# Shaping a nanobody interface against a plasmid stabilization protein

The target is a plasmid stabilization protein from the Microgenomates group.

Target sequence: MYEVYFSRTFDRNLKKIVKNNPKLKIKLRHQIELLSTNPKHPSLRLHKLSGENNWSISITSDIRIIFTIEENRILFNRIGSHDEVY

Starting nanobody, numbered sequentially along the chain: EVQLVESGGGLVQPGGSLTLSCAASGSTFGIQDMAWYRQAPGKKRELVAGISRGGIAIYMDSVKGRFTISRDNAKNSVYLQMNSLRAEDTAVYYCAASNRSLIGFDVDYWGQGTLVTVSS

The two are predicted to dock like this:
């Protein structure tokens, strides 16, 4: 099971993106819990990105989280639409 | 109706440790997430750490490696072990609980707060 950490930037992005989208809150919780317990689950659409230990998962078809992994720890760095995070 | 009561705050020297505790009472059946927030003078209240009923923990990066959140579902209690305390950790620490999710910041219940002062 992974420990999840929020960067200050991620936290700020998160508050903004969920402000008017309560359904996104529910999906976000589900996907973060999946990542923590079953990172290979297909709905995550886990992708290895360029850079050291850099990864993405899907929250919705439009929204992704960019994160890094170190041992059993995951640091969420950015959340947003495809164009905003890649 | 849920009441949250924090304890364990106090004065501690830099590098010291404290354990915060929070007990929930009342209609606690529906509580899914519990968390600790803090508010320093003149600043906004901010998340420190959260934990789901299933034990999945989330932390702000600023407390990485220093704080550990834990939860006892049978006692409806949440704890924050704070190690390697720094002056910037000085704040009122609030227990929080949600019937749904704290991801996206749905706090349904707040405690009264417990003061932690880190000073020589």
């Amino acid at each position: 099971m992974y420990e999840v950490y929020f960067s200050r930037t991620f936290d700020r992005n998160l508050k903004k993106i969920v402000k008017n989208n309560p359904k996104l809150k529910i999906k976000l919780r589900h996907q973060i819990e999946l990542l923590s317990t079953n990172p290979k689950h297909p709905s995550l659409r886990l992708h290895k990105l360029s850079g050291e230990n850099n990864w993405s998962i899907s929250i919705t078809s439009d929204i992704r989280i960019i994160f890094t992994i170190e041992e059993n720890r995951i640091l969420f760095n950015r959340i947003g639409s495809h164009d905003e995070v890649y | 109706e849920v009441q949250l009561v924090e304890s364990g705050g106090g004065l501690v020297q830099p590098g010291g440790s404290l354990t915060l505790s929070c007990a929930a009472s009342g209609s606690t059946f529906g509580i899914q997430d519990m968390a600790w927030y803090r508010q320093a003078p003149g600043k906004k209240r901010e998340l420190v750490a959260g934990i789901s009923r299933g034990g999945i923990a989330i932390y702000m990066d600023s407390v990485k490696g220093r704080f550990t959140i834990s939860r006892d579902n049978a006692k409806n209690s949440v704890y924050l072990q704070m190690n390697s305390l720094r002056a910037e950790d000085t704040a009122v620490y609030y227990c929080a609980a949600s019937n749904r999710s704290l991801i996206g910041f749905d706090v349904d219940y707040w405690g009264q707060g417990t003061l932690v002062t880190v000073s020589s």

All structures and effects described here come from computational predictions of the interface, and none has been measured.

## 1. I56S

The swap I56S, in the binder's CDR2, is predicted to impair binding severely. In the starting design, which serves as the first reference, I56 rests against target M1, E33 and S36. The mutant cannot be placed on the target with confidence, so its contacts are unknown. Serine probably offers too little nonpolar surface to replace isoleucine.

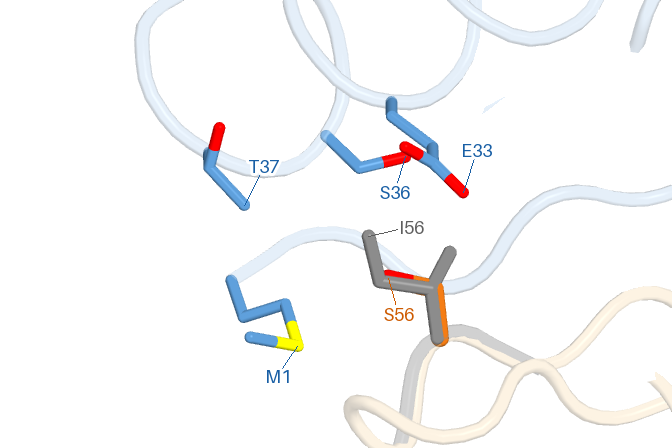
I56S overlaid on the reference pose, with the old side chain in gray, the new one in orange, and target M1, E33, S36 and T37 in blue. Only one of the repeated predictions is pictured each time, with dashes for its possible hydrogen bonds; the description keeps to bonds found in a majority of the models.

## 2. Y59P, R100W and F105Y

Combining Y59P in CDR2 with R100W and F105Y in CDR3 is expected to give a much weaker binder. In the reference, binder Y59 forms backbone hydrogen bonds with the target strand at V4 and F6. Binder R100 makes a backbone hydrogen bond to target R29, and F105 lies against target L14 and K15.

No reliable pose emerges for the mutant. Proline is a plausible cause, since it lacks the amide hydrogen used in strand pairing, but its effect cannot be separated from those of the other swaps.

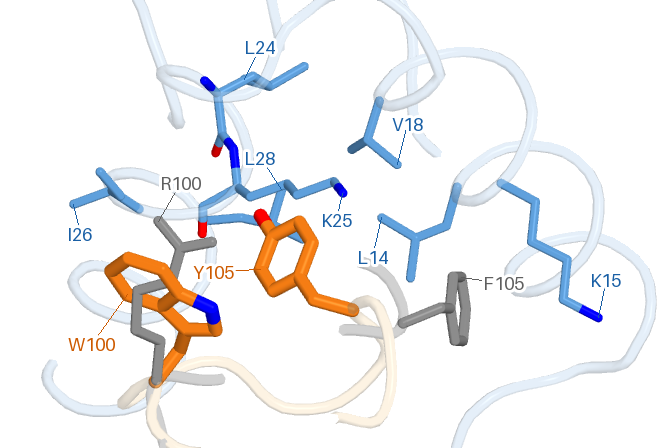
F105Y and R100W overlaid on the reference pose, near target L14, K15, V18, K25 and L28.

## 3. I56F

Introducing I56F is predicted to improve binding. The ring keeps isoleucine's contacts with target E33 and S36 and gives up M1 for V4 and I32, while binder I103 loses touch with target L28. Phenylalanine thus spans nonpolar side chains on a target strand and helix, which likely explains the gain. This mutant becomes the reference.

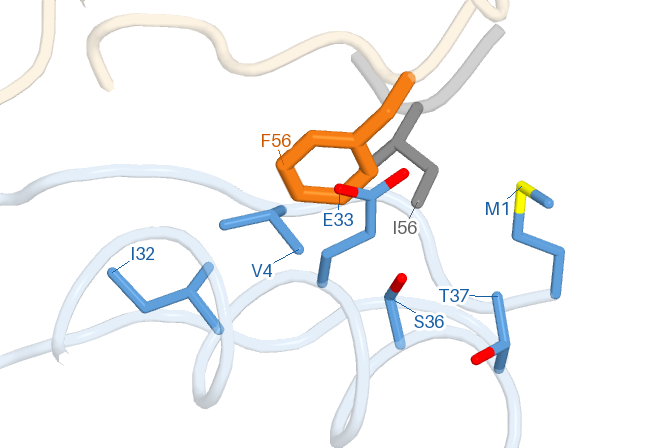
I56F among target M1, V4, I32, E33, S36 and T37.

## 4. S101P

The CDR3 swap S101P is predicted to be tolerated, leaving binding about the same. Serine only grazes target R29, whereas proline sits against it more fully. The closer contact brings no evident benefit, and the reference keeps serine.

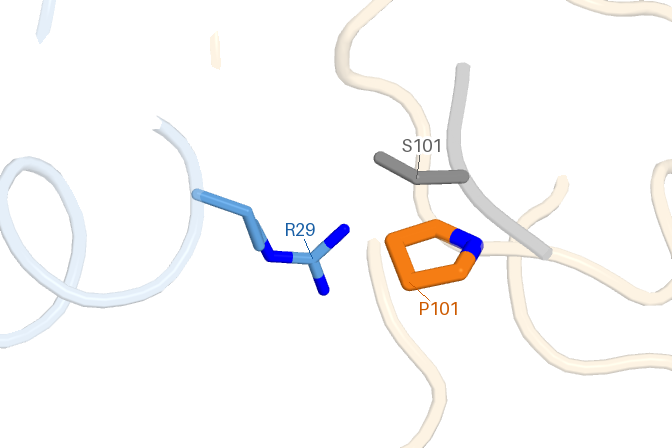
S101P beside target R29.

## 5. F56S, R100E and S101P

Together, F56S, R100E and S101P are expected to reduce affinity sharply. Binder S56 makes a hydrogen bond to target E33 in place of the ring's packing against V4, I32, E33 and S36. In CDR3, E100 finds no lasting partner where arginine brushed target R29. Binder P101 leans on that same R29, and I103 regains target L28.

Because S101P alone is neutral in this reference, suspicion falls on the other swaps. Loss of the ring fits the earlier results at position 56, although the charge reversal at 100 may contribute.

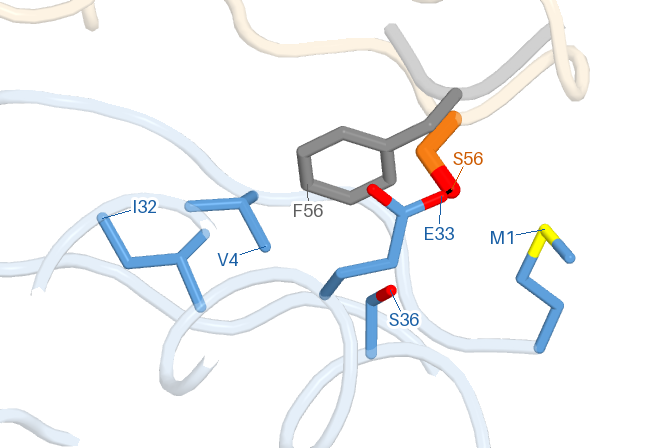
F56S with target M1, V4, I32, E33 and S36.

## 6. I58V, I103F and F105Y

The mutant carrying I58V, I103F and F105Y is expected to be a much stronger binder. In CDR2, V58 touches target V4 and F6 just as isoleucine does. In CDR3, position 103 shifts from target L14 and R29 to F6, R29 and I32. Position 105, which meets only target K15 in the reference, now also covers F6, D11 and L14 and forms a hydrogen bond to D11.

Elsewhere, binder L102 reaches target V18, and R100 comes close to the similarly charged target K25. The two rings converging on target F6 plausibly drive the gain, but this mutant alone cannot divide the credit. All three swaps enter the reference.

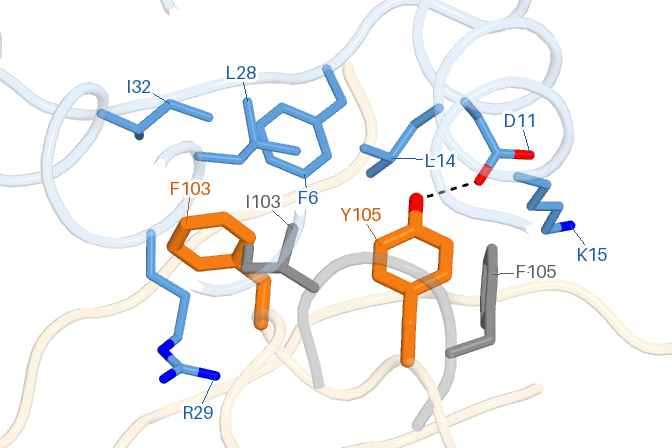
I103F and F105Y with target F6, D11, L14, K15, L28, R29 and I32.

## 7. F103L

F103L is predicted to be highly damaging. The reference ring lies against target F6, R29 and I32, and with leucine the model no longer settles on a trustworthy pose. Leucine is also hydrophobic, so the site appears to need more, perhaps the reach or flat face of a ring.

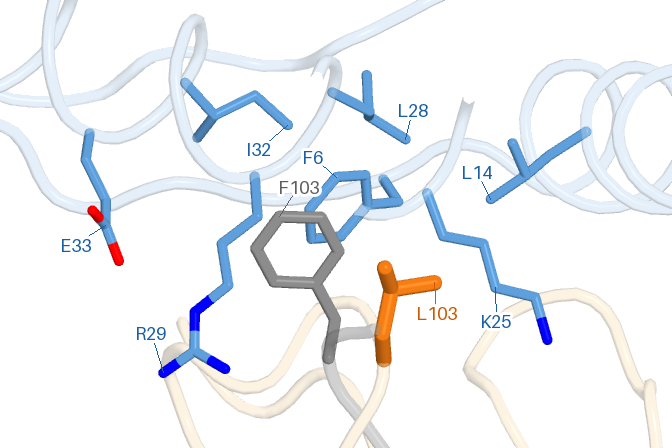
F103L with target F6, L14, L28, R29 and I32.

## 8. Y59L

With Y59L, predicted affinity is essentially unchanged. Leucine preserves both the backbone hydrogen bonds to target V4 and F6 and the contact with target Y5. This position seems to work mainly through its backbone, which would explain why a different side chain can serve. The reference retains tyrosine.

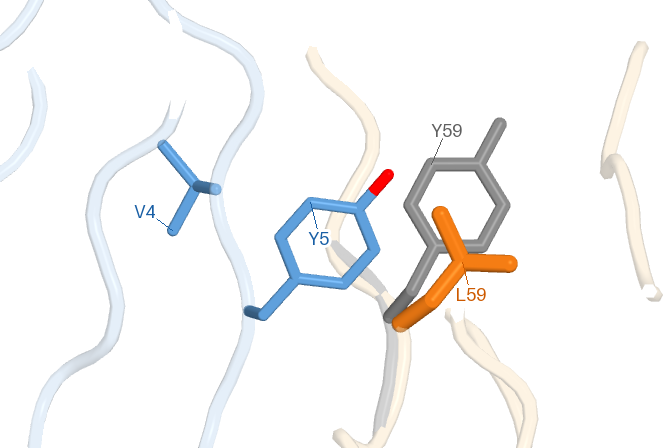
Y59L next to target V4 and Y5.

## 9. S101P

In the current reference, S101P is predicted to impair binding greatly. Binder S101 now makes a backbone hydrogen bond to target R29, which proline replaces with simple packing, and binder F103 loses its contact with target F6.

Proline's rigid backbone may distort the loop that positions the ring. The same swap is neutral in mutant 4, where neither interaction is there to lose, so tolerance in one design need not carry over to the next.

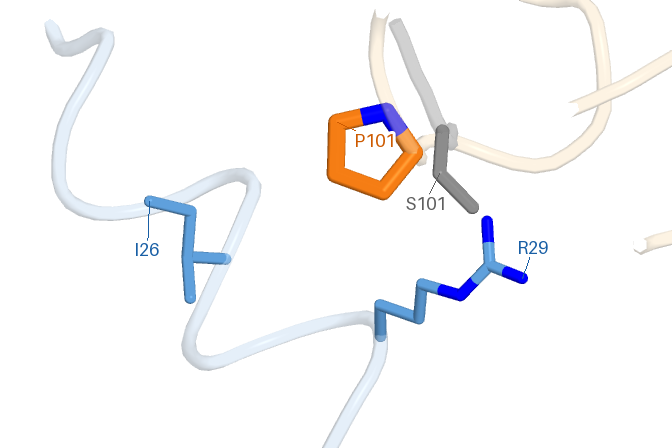
S101P with target I26 and R29.

## 10. F56I

Restoring the original residue through F56I is expected to reduce affinity markedly. Phenylalanine fits against target V4, I32, E33 and S36, while isoleucine merely skims E33, S36 and T37. Binder F103 also shifts, leaving target F6 and meeting E33. The ring at 56 may therefore help to seat CDR3 as well as supplying its own contacts.

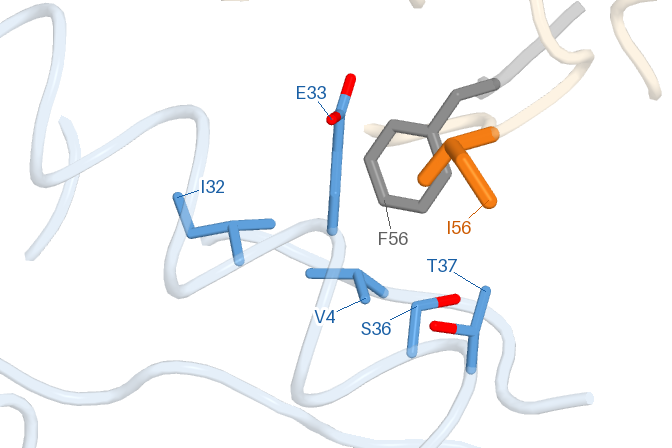
F56I with target V4, I32, E33, S36 and T37.

## 11. F103M

A far weaker binder is expected from F103M. The ring that meets target F6, R29 and I32 is gone, and the mutant's placement is too uncertain to assign new contacts. Methionine is long and nonpolar but flexible. Taken with leucine, it suggests that a rigid aromatic shape matters here.

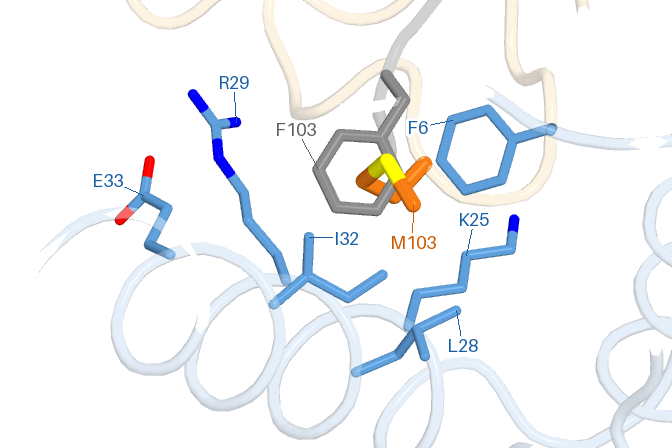
F103M with target F6, K25, L28, R29, I32 and E33.

## 12. D106W

The CDR3 swap D106W is predicted to be very damaging. Aspartate both touches target K25 and forms a salt bridge with it, whereas tryptophan keeps only the touch. Binder R100 is no longer close to that lysine, but any relief from repulsion does not compensate. The charge pair seems to be worth more than added bulk, and D106 stays.

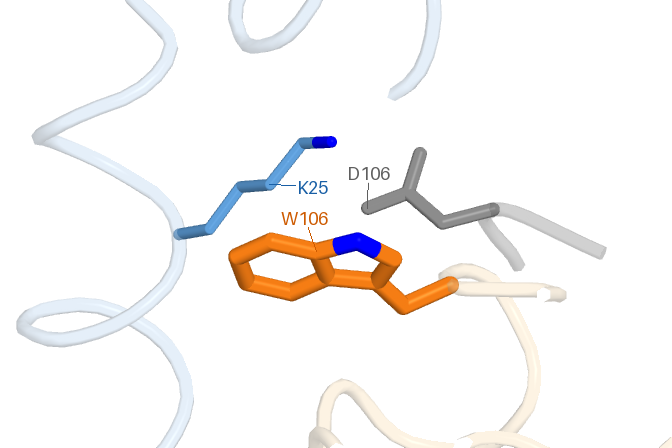
D106W beside target K25.

## 13. L102F

L102F, also in CDR3, is expected to enhance affinity. Leucine contacts target V18 and K25, and phenylalanine keeps both while extending to L14 and L28. The larger side chain probably covers this mostly nonpolar patch on the target's helices more completely. The mutant becomes the new reference.

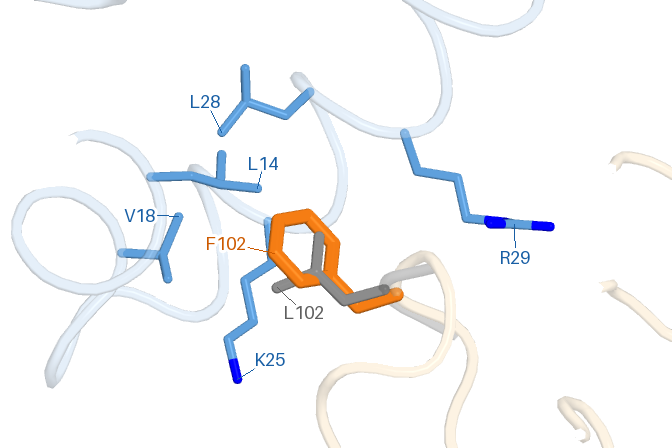
L102F among target L14, V18, K25, L28 and R29.

## 14. F103I

The reversion F103I is predicted to weaken binding substantially. Of the ring's contacts with target F6, R29 and I32, isoleucine retains only R29. This isolates one swap from mutant 6 and supports a major role for F103. Leucine, methionine and isoleucine all fall well short, possibly because none can match the aromatic contact with target F6.

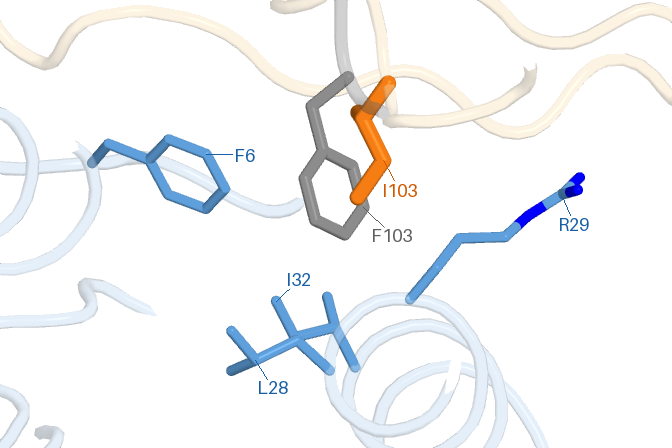
F103I with target F6, L28, R29 and I32.

## 15. F56Y, A57W and S101Q

The combination of F56Y, A57W and S101Q is expected to bind far more weakly. In the reference, binder F56 occupies the site formed by target V4, I32, E33 and S36. Its neighbour A57 lightly touches target V4, and binder S101 rests on target R29.

The mutant yields no dependable model of the complex. Every swap adds bulk, so crowding is conceivable, but no single change can be blamed.

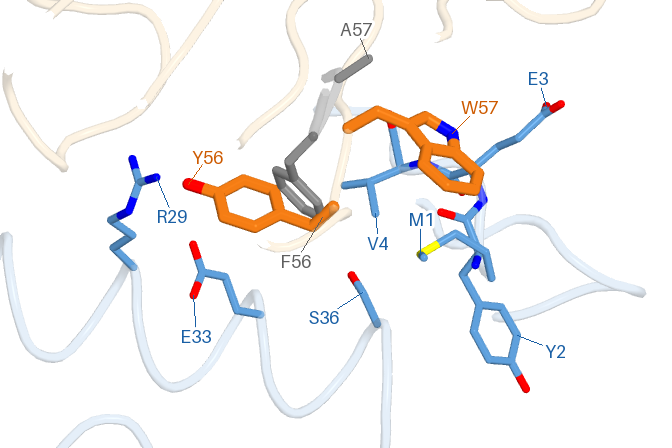
F56Y and A57W with target M1, Y2, E3, V4, R29, E33 and S36.

## 16. F56I

With F102 now in the binder, F56I is predicted to impair binding again, though less severely than in mutant 10. Isoleucine makes no persistent contact where the ring meets target V4, I32, E33 and S36, and binder S101 parts from target R29. The preference for phenylalanine holds in each background tested, probably because of its greater reach.

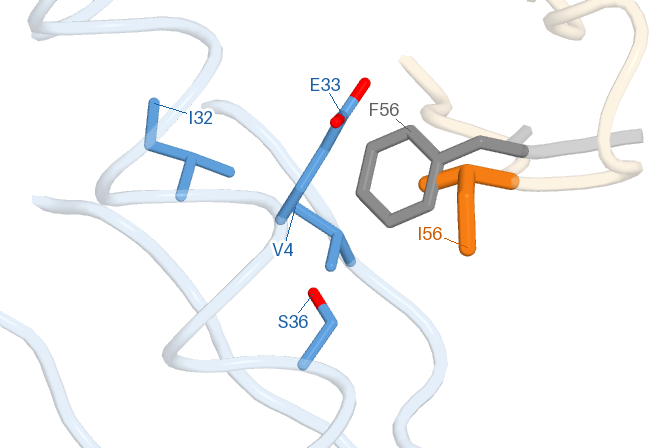
F56I near target V4, I32, E33 and S36.

## 17. Y105F

Removing a hydroxyl group through Y105F is expected to reduce affinity. Phenylalanine keeps tyrosine's packing against target F6, D11, L14 and K15 but cannot form the hydrogen bond to D11. Since the other contacts survive, that bond is the likely source of tyrosine's advantage, and the reference keeps Y105.

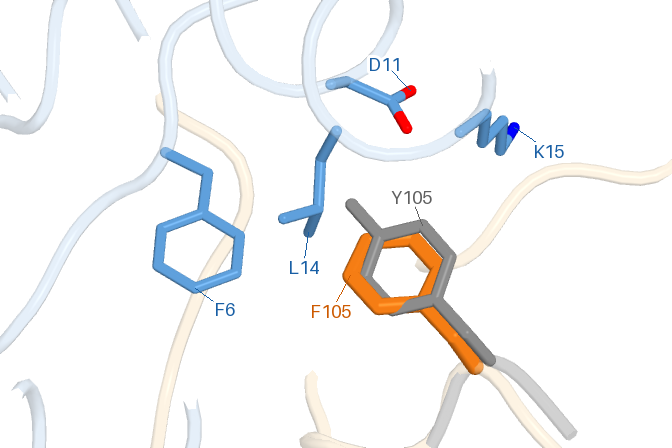
Y105F with target F6, D11, L14 and K15.

## The resulting design and what the target favors

The best design overall is mutant 13, which carries I56F, I58V, L102F, I103F and F105Y. It is predicted to bind much more strongly than the starting nanobody, and its interface is modelled with confidence.

Final sequence: EVQLVESGGGLVQPGGSLTLSCAASGSTFGIQDMAWYRQAPGKKRELVAGISRGGFAVYMDSVKGRFTISRDNAKNSVYLQMNSLRAEDTAVYYCAASNRSFFGYDVDYWGQGTLVTVSS

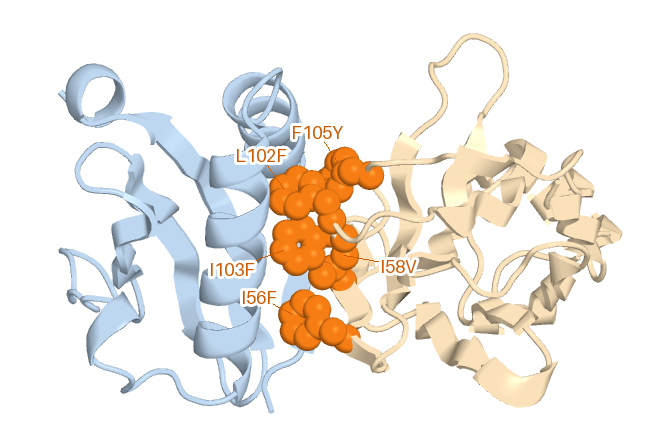
The whole final complex, with the target in pale blue, the binder in pale orange, and side chains that differ from the start as orange spheres.

The predictions favor aromatic side chains over the nonpolar surface of the target's strand and helices. Binder F56 reaches target V4 and I32, binder F102 covers target L14, V18 and L28, and binder F103 meets target F6, R29 and I32. Position 103 is especially demanding, with large predicted losses for every non-aromatic substitute tried. At binder position 105, tyrosine is preferred, combining ring packing with a hydrogen bond to target D11.

Polar interactions accompany these rings. The backbones of binder Y59 and D61 pair with the target strand, and position 59 accepts leucine as well as tyrosine. An acidic residue is favored at binder position 106, opposite target K25. Framework E46 forms a salt bridge with target R8, and binder V58 lies against target V4 and F6, although neither position is tested alone.

The predictions argue against smaller side chains at 56 and 103, removing the hydroxyl at 105, and trading the charge at 106 for bulk. They also disfavor proline at 101 once F103 and Y105 are in place. Proline at 59 and extra bulk at 56 and 57 deserve caution, though the evidence against them comes only from combined swaps.